# Reshaping a nanobody against a stress-response A/B barrel protein

The starting design was a 126-residue nanobody set against a mostly helical face of a stress-response A/B barrel domain-containing protein from Bacteroidales. All structures here were modeled, so every effect on binding is a prediction rather than a measurement.

Target sequence: MVKHIVLFKLKDEAPADKKLAAMNDFKSAIEALPAKISVIRKIEVGLNMNPAETWSIALYSEFDTLDDVKYYATHPEHVAAGKLIAEVKESRACVDYEE

Starting nanobody: EVQLVESGGGVVQPGGSLRLSCAASGFTSSRSINYWYRQAAGIERELIASILIDGTIIYVKSVKGRFTISRDNSENTMYLQMNSLRAEDTGLYYCAKLEYPEGYSEYDYDKTELYWGQGTLVTVSS

A model of the two together, with the target as the first chain:
């Protein structure tokens, strides 16, 4: 099993209402993907609730193989979801590891 | 102008074969992911086959072993060889291409452009 974990940091200068709307739209779109992308074993998006931390979004997901992660990442439905935060996104960090 | 044009659809009996083509023109990057989708009446489009940038090929379970995706980069053409066709394979078949700018990884999905063809109809009936 491969765990695919992504963090997103959003632009400090972006309006707070735009960031919140984008985060909620992103969460909804990503969590709808299992109905469309069968290789997803588990997926959730968490929005940071700790004001002391600066990373705004966590994406946790599970797949059978690293090739399945590639299929998911390049799937047009996933690409469309990712574009929902593109305007406000500052940075992305990712770790893929085997359990 | 970016364009994808499908061809090769038609009427075929169960157990028959068809080869679909997707001619691409107007693309500025050699880095792309190529897809085949199909859509039966009243159902959402289904992604059935992909060729990733590194050449990895992925099929949905329902077509694996019966369909073969390939591409000829010298002619900017992608193909779908469909064998052992069944009635449930009936539908509109679309090619699609996700283009990446040079220098971006396949995980930089917010830097991509997705293009669609118009579709070609495949009917499997006796």
């Amino acid at each position: 099993m491969v765990k695919h974990i992504v963090l997103f940091k959003l632009k400090d200068e972006a309006p707070a209402d735009k960031k919140l709307a984008a985060m909620n739209d992103f969460k909804s779109a990503i969590e709808a993907l299992p109905a469309k992308i069968s290789v997803i074993r588990k997926i959730e998006v968490g929005l940071n609730m700790n004001p002391a931390e600066t990373w705004s979004i966590a994406l946790y997901s599970e797949f059978d193989t690293l090739d399945d992660v590639k299929y998911y990442a390049t799937h047009p439905e996933h690409v469309a979801a990712g574009k929902l935060i593109a305007e406000v996104k500052e940075s992305r960090a990712c770790v893929d590891y085997e359990e | 102008e970016v364009q994808l044009v499908e061809s090769g659809g038609g009427v075929v009996q169960p157990g028959g074969s068809l080869r679909l083509s997707c001619a691409a023109s107007g693309f500025t990057s050699s880095r792309s992911i190529n897809y085949w989708y199909r859509q039966a009446a009243g159902i959402e489009r289904e992604l059935i086959a992909s060729i990733l940038i590194d050449g990895t090929i992925i099929y949905v379970k329902s077509v694996k072993g019966r369909f073969t995706i390939s591409r000829d980069n010298s002619e900017n053409t992608m193909y779908l060889q469909m064998n052992s066709l069944r009635a449930e394979d009936t539908g509109l078949y679309y090619c699609a291409k996700l283009e990446y700018p040079e220098g971006y990884s396949e995980y930089d999905y917010d830097k991509t452009e997705l293009y669609w063809g118009q579709g070609t109809l495949v009917t499997v009936s006796s």

Numbering runs sequentially along each chain, without an antibody scheme. In the nanobody's CDR1, I33 touched target T74, while Y35 hydrogen-bonded to that residue's backbone and lay against target P76. CDR2 residues L52 and I58 met target K70 and Y71, respectively. Framework Y37 and L47 covered target Y71, H75 and P76, and CDR3 stretched across the target from P76 to R92.

## Variant 1: L52Y/L98G/Y109W

Before these swaps, binder L52 touched target K70, L98 touched target V79, and Y109 lay against target H78, V79 and G82. Applied to the starting design, the combination was predicted to be about binding-neutral, and it was not kept.

Y52 added a hydrogen bond to target T74 and W109 reached target F8, while G98 lost its contact. The gains of the larger rings may have offset the missing leucine.

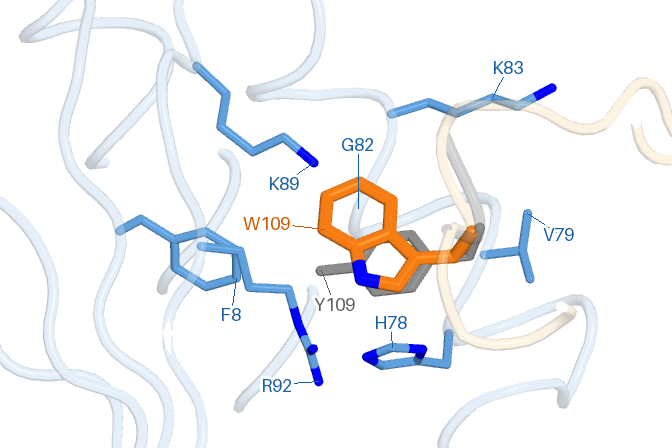
Y109W beside target F8, H78, V79 and G82, with the old side chain gray, the new one orange and target residues blue. These views use one predicted model apiece and draw its polar contacts as dashes; the text follows the consensus of the predictions, so the two can differ.

## Variant 2: R31N/I58L/T112S

Binder R31, in CDR1, had no lasting contact, I58 touched target Y71, and T112, in CDR3, made a backbone hydrogen bond to target K83. The models suggested that these swaps may render the nanobody more potent at binding than the start, and it became the best design so far.

L58 spanned target D67, K70 and Y71, and framework V60 also met Y71. S112 kept the backbone bond, while N31 stayed uninvolved. Leucine, branching farther from the backbone, may fit this helix better, though its effect was not isolated.

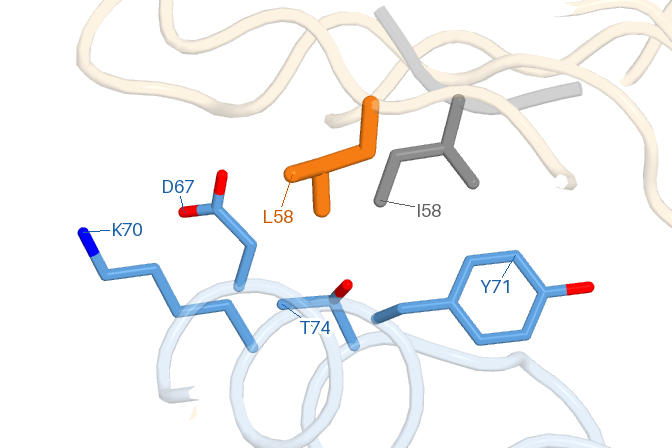
I58L with target D67, K70, Y71 and T74.

## Variant 3: Y35P/Y100L/Y109H

Binder Y35 held target T74 and P76. In CDR3, Y100 grazed target V79, and Y109 now covered target V79, G82 and K83. Replacing these tyrosines was classed as strongly affinity-reducing in the prediction, compared with variant 2.

The nanobody could not be placed reliably. Proline cannot supply tyrosine's hydrogen bond and may distort the strand, but any of the swaps could have contributed.

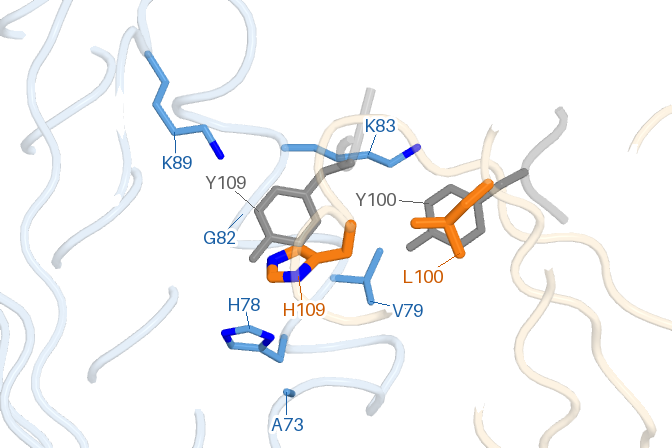
Y109H and Y100L with target H78, V79, G82 and K83.

## Variant 4: L58I/Y100D/Y107D

Binder L58 spanned target D67, K70 and Y71, and Y100 brushed target V79. Y107, in CDR3, rested on target R92 and made a backbone hydrogen bond to target K89. With these swaps, binding was expected to fall far below the best design so far.

I58 lost target D67, D100 made no stable contact, and D107 only skimmed target K89. Binder V60 also left target Y71. Aspartate's charge apparently could not replace an aromatic surface, even near basic residues.

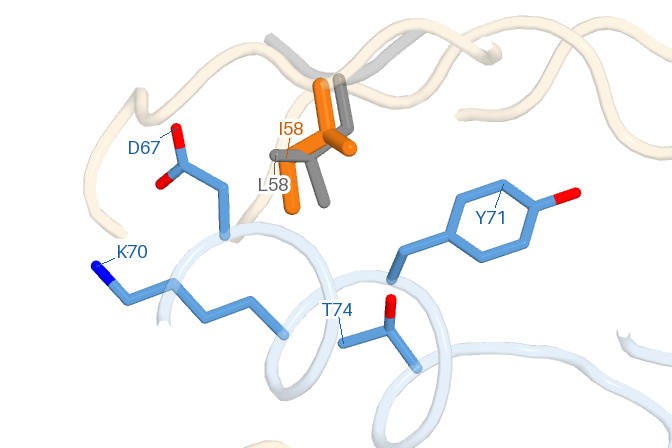
L58I with target D67, K70, Y71 and T74.

## Variant 5: L58N/Y109T/S112Q

Binder L58 and Y109 covered the target patches around Y71 and G82, while S112 bonded to target K83. The nanobody with these swaps was predicted to underperform the best design so far by a wide margin.

No dependable binding arrangement emerged. Polar replacements at 58 and 109 plausibly removed too much nonpolar surface.

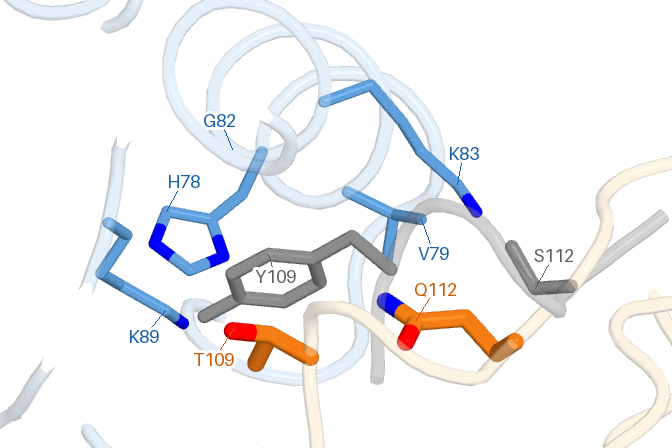
Y109T and S112Q with target H78, V79, G82 and K83.

## Variant 6: L98I/Y109F/S112V

These CDR3 positions faced one target helix: L98 at V79, Y109 at V79, G82 and K83, and S112 at K83. Relative to the best design so far, the swaps made a much poorer predicted binder.

Its position on the target was uncertain, so contacts cannot explain the loss. Even modest chemical changes may unsettle a loop when combined.

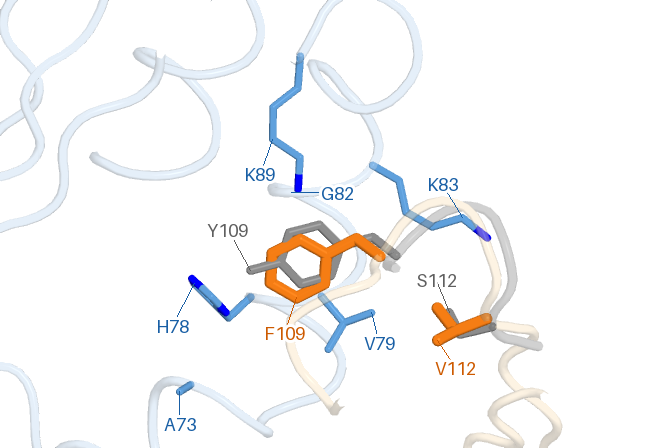
Y109F and S112V with target V79, G82, K83 and K89.

## Variant 7: Y35N/L114K

Binder Y35 and CDR3 residue L114 both lay against target P76, with Y35 also bonding to target T74. Applied to the best design so far, the pair strongly disfavored modeled binding.

The complex had no trustworthy geometry. The target's proline ring probably suits aromatic and aliphatic neighbors better than a short amide and a charge.

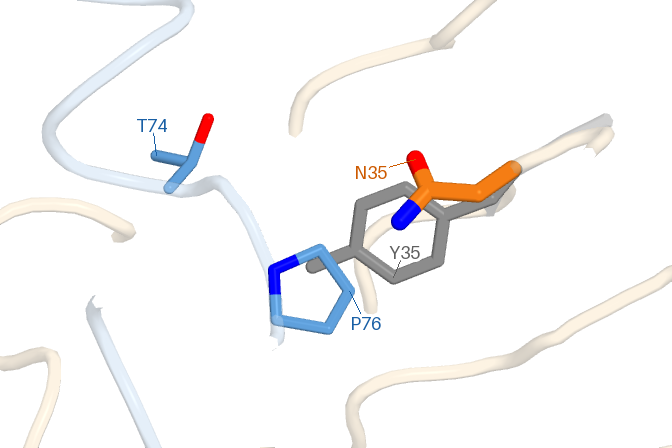
Y35N with target T74 and P76.

## Variant 8: I33L/L58I

Binder I33 touched target T74, and L58 spanned target D67, K70 and Y71. The prediction indicated that these isomer swaps may render the nanobody far less potent at binding than the best design so far.

L33 still touched target T74. As in variant 4, I58 lost target D67 and binder V60 lost target Y71, suggesting that shape at 58 mattered beyond hydrophobicity.

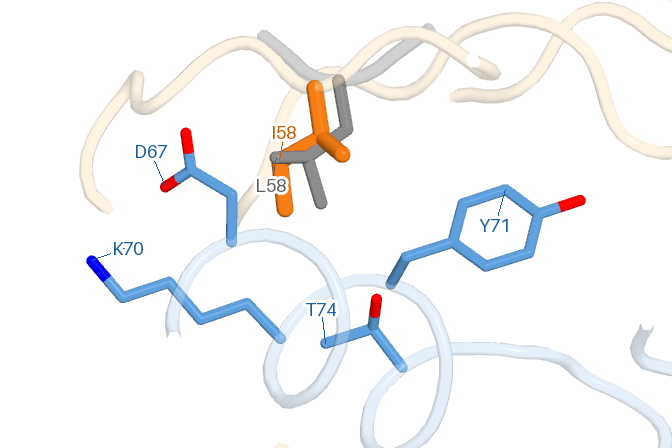
L58I beside target D67, K70, Y71 and T74.

## Variant 9: L98I/Y107E/S112D

Binder L98 met target V79, Y107 met target K89 and R92, and S112 bonded to target K83. Against the best design so far, this mutant was computed to be strongly affinity-reducing.

No reliable placement was found. Acids might seem suited to these basic partners, but losing a ring and shedding water from new charges may have cost more.

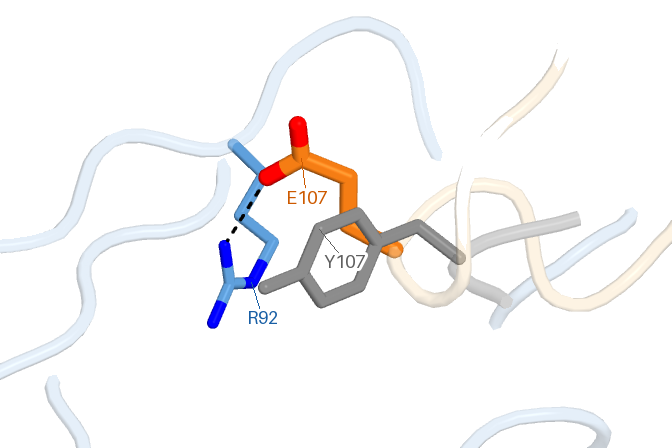
Y107E with target R92.

## Variant 10: L52I/Y100W/S112W

Binder L52 touched target T74, Y100 grazed target V79, and S112 bonded to target K83. Once these swaps were made, binding was expected to decrease relative to the best design so far.

I52 touched target K70 and T74, and W112 kept the backbone bond while reaching target V79. W100 found no steady partner. Binder Y109 lost target V79 and V60 lost target Y71, so the added bulk may have displaced existing contacts.

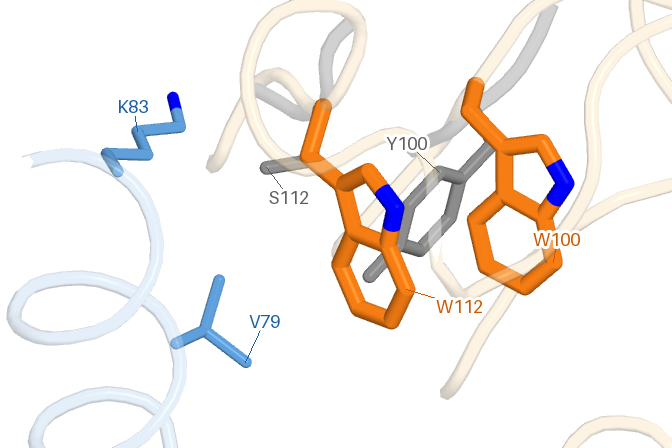
S112W and Y100W with target V79 and K83.

## Variant 11: I57L/Y107F

Binder I57, in CDR2, had no persistent contact, while Y107 engaged target K89 and R92. The nanobody with both swaps was predicted to outbind variant 2 and became the best design so far.

F107 preserved the same interactions, suggesting that they did not need the hydroxyl, and L57 remained off the interface. The contacts do not explain the gain.

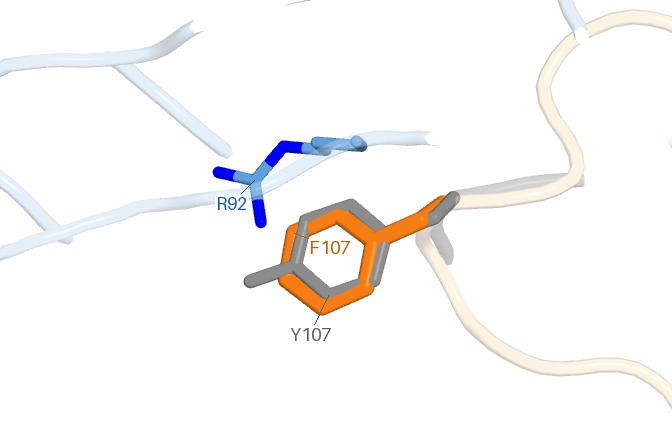
Y107F with target R92.

## Variant 12: E106L/K111G

Neither E106 nor K111, in the binder's CDR3, touched the target consistently. Relative to variant 11, replacing them made a much poorer binder in the models.

L106 gained contact with target T74, while G111 made none. Glycine may have loosened the loop, a cost that contacts alone would not reveal.

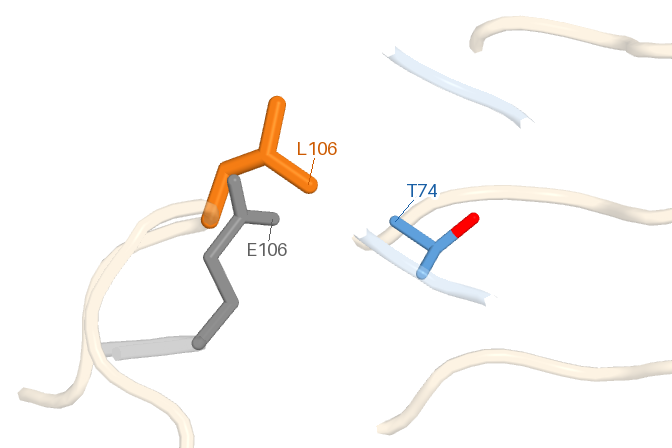
E106L with target T74.

## Variant 13: L58F/E106M/F107Y

Binder L58 spanned target D67, K70 and Y71, E106 had no regular partner, and F107 engaged target K89 and R92. Applied to the best design so far, these swaps were predicted to disfavor binding heavily.

F58 retained only target Y71, which lost its contact with binder V60 and its backbone bond with binder L47. Y107 lost the bond to target K89. M106 reached target K70 and T74, and binder D54 formed a salt bridge with K70. The ring at 58 may have shifted the whole fit.

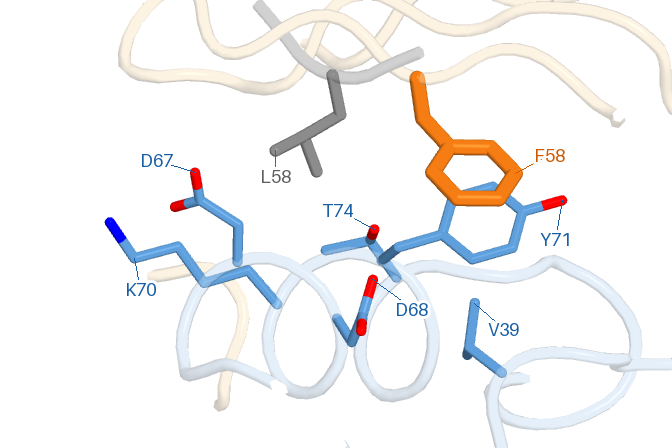
L58F with target D67, D68, K70, Y71 and T74.

## Variant 14: Y35N/L98I/S112D

Binder Y35 held target T74 and P76, L98 met target V79, and S112 bonded to target K83. Modeling suggested that these swaps may leave the nanobody far less potent at binding than the best design so far.

It found no convincing orientation. Each swap had appeared in an earlier variant with that result, but never alone, so the cause remained unresolved.

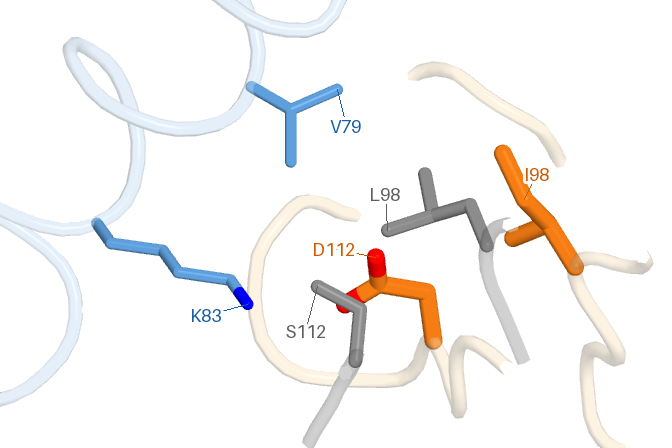
S112D and L98I with target V79 and K83.

## Variant 15: L52D/F107E/L114E

Binder L52 lay against target K70 and T74, F107 against target R92, and L114 against target P76. The predicted classification was strongly affinity-reducing relative to the best design so far.

No well-defined complex resulted. These sites probably depend on nonpolar contact, which the carbon chains of lysine and arginine can also offer.

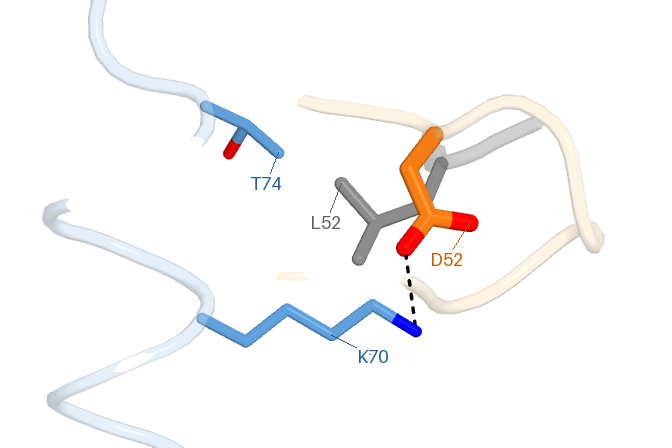
L52D with target K70 and T74.

## Variant 16: E106L/F107Y/E113K

In the binder's CDR3, E106 and E113 lacked stable contacts, while F107 engaged target K89 and R92. With these swaps, binding was expected to increase over variant 11, making this the best design so far.

L106 settled against target A73 and T74, Y107 kept the existing interactions, and K113 had no steady partner. Leucine plausibly suits this small helical patch. E106L also appeared in variant 12, however, so the accompanying swaps evidently mattered.

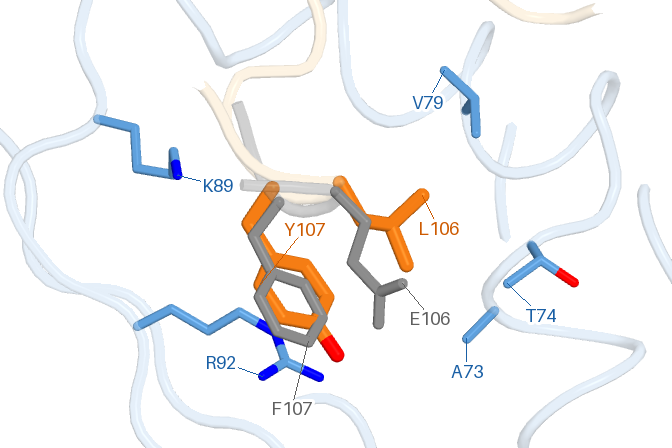
F107Y and E106L with target A73, T74, K89 and R92.

## Variant 17: Y100F/Y109F/S112V

Binder Y100 brushed target V79, Y109 covered target V79, G82 and K83, and S112 bonded to that K83. Relative to variant 16, the swaps made a poorer predicted binder.

F109 traded target V79 for K89 and gained a backbone bond to K83. V112 kept its bond and touched target V79, while F100 had no lasting contact. Binder V60 lost target Y71 and L106 lost target A73, so a subtle repositioning may have outweighed the local gains.

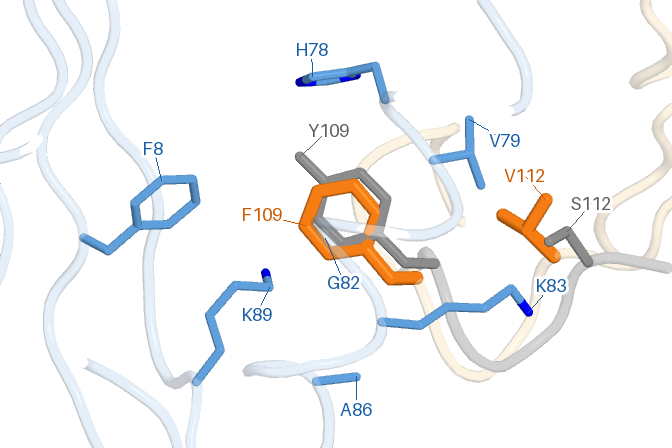
Y109F and S112V with target V79, G82, K83 and K89.

## The design with R31N/I57L/I58L/E106L/T112S/E113K

Variant 16 was the best overall, with a confidently modeled interface and far better predicted binding than the start. It accumulated variants 2, 11 and 16, with position 107 returning to tyrosine.

Final nanobody: EVQLVESGGGVVQPGGSLRLSCAASGFTSSNSINYWYRQAAGIERELIASILIDGTLLYVKSVKGRFTISRDNSENTMYLQMNSLRAEDTGLYYCAKLEYPEGYSLYDYDKSKLYWGQGTLVTVSS

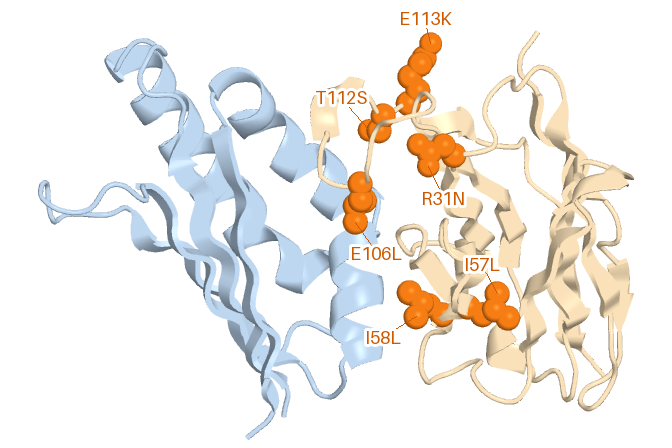
The final complex, with the target pale blue, the binder pale orange and side chains that differ from the start as orange spheres.

## What this target wants from a binder

The predictions favor closely fitting nonpolar side chains along the target's helices. Leucine at binder 58 covered target D67, K70 and Y71, supported by binder L47, L52 and V60. Binder Y35, Y37 and L114 surrounded target P76, with Y35 bonding to the target's T74 backbone, and binder L106 extended coverage to target A73.

In CDR3, they favor tyrosine or phenylalanine at 107 against target R92, tyrosine at 109 over target V79, G82 and K83, and a small residue such as serine at 112 for the backbone bond to K83. Tryptophan at 109 was tolerated in one combination.

Because swaps always came in groups, the warnings are inferences. The predictions argue against acids at binder 52, 107, 112 or 114, replacing Y35, isoleucine at 58 or 98, added bulk at 58 or 112, and glycine at 111. New contacts tended to accompany better predicted binding only when the existing ones survived.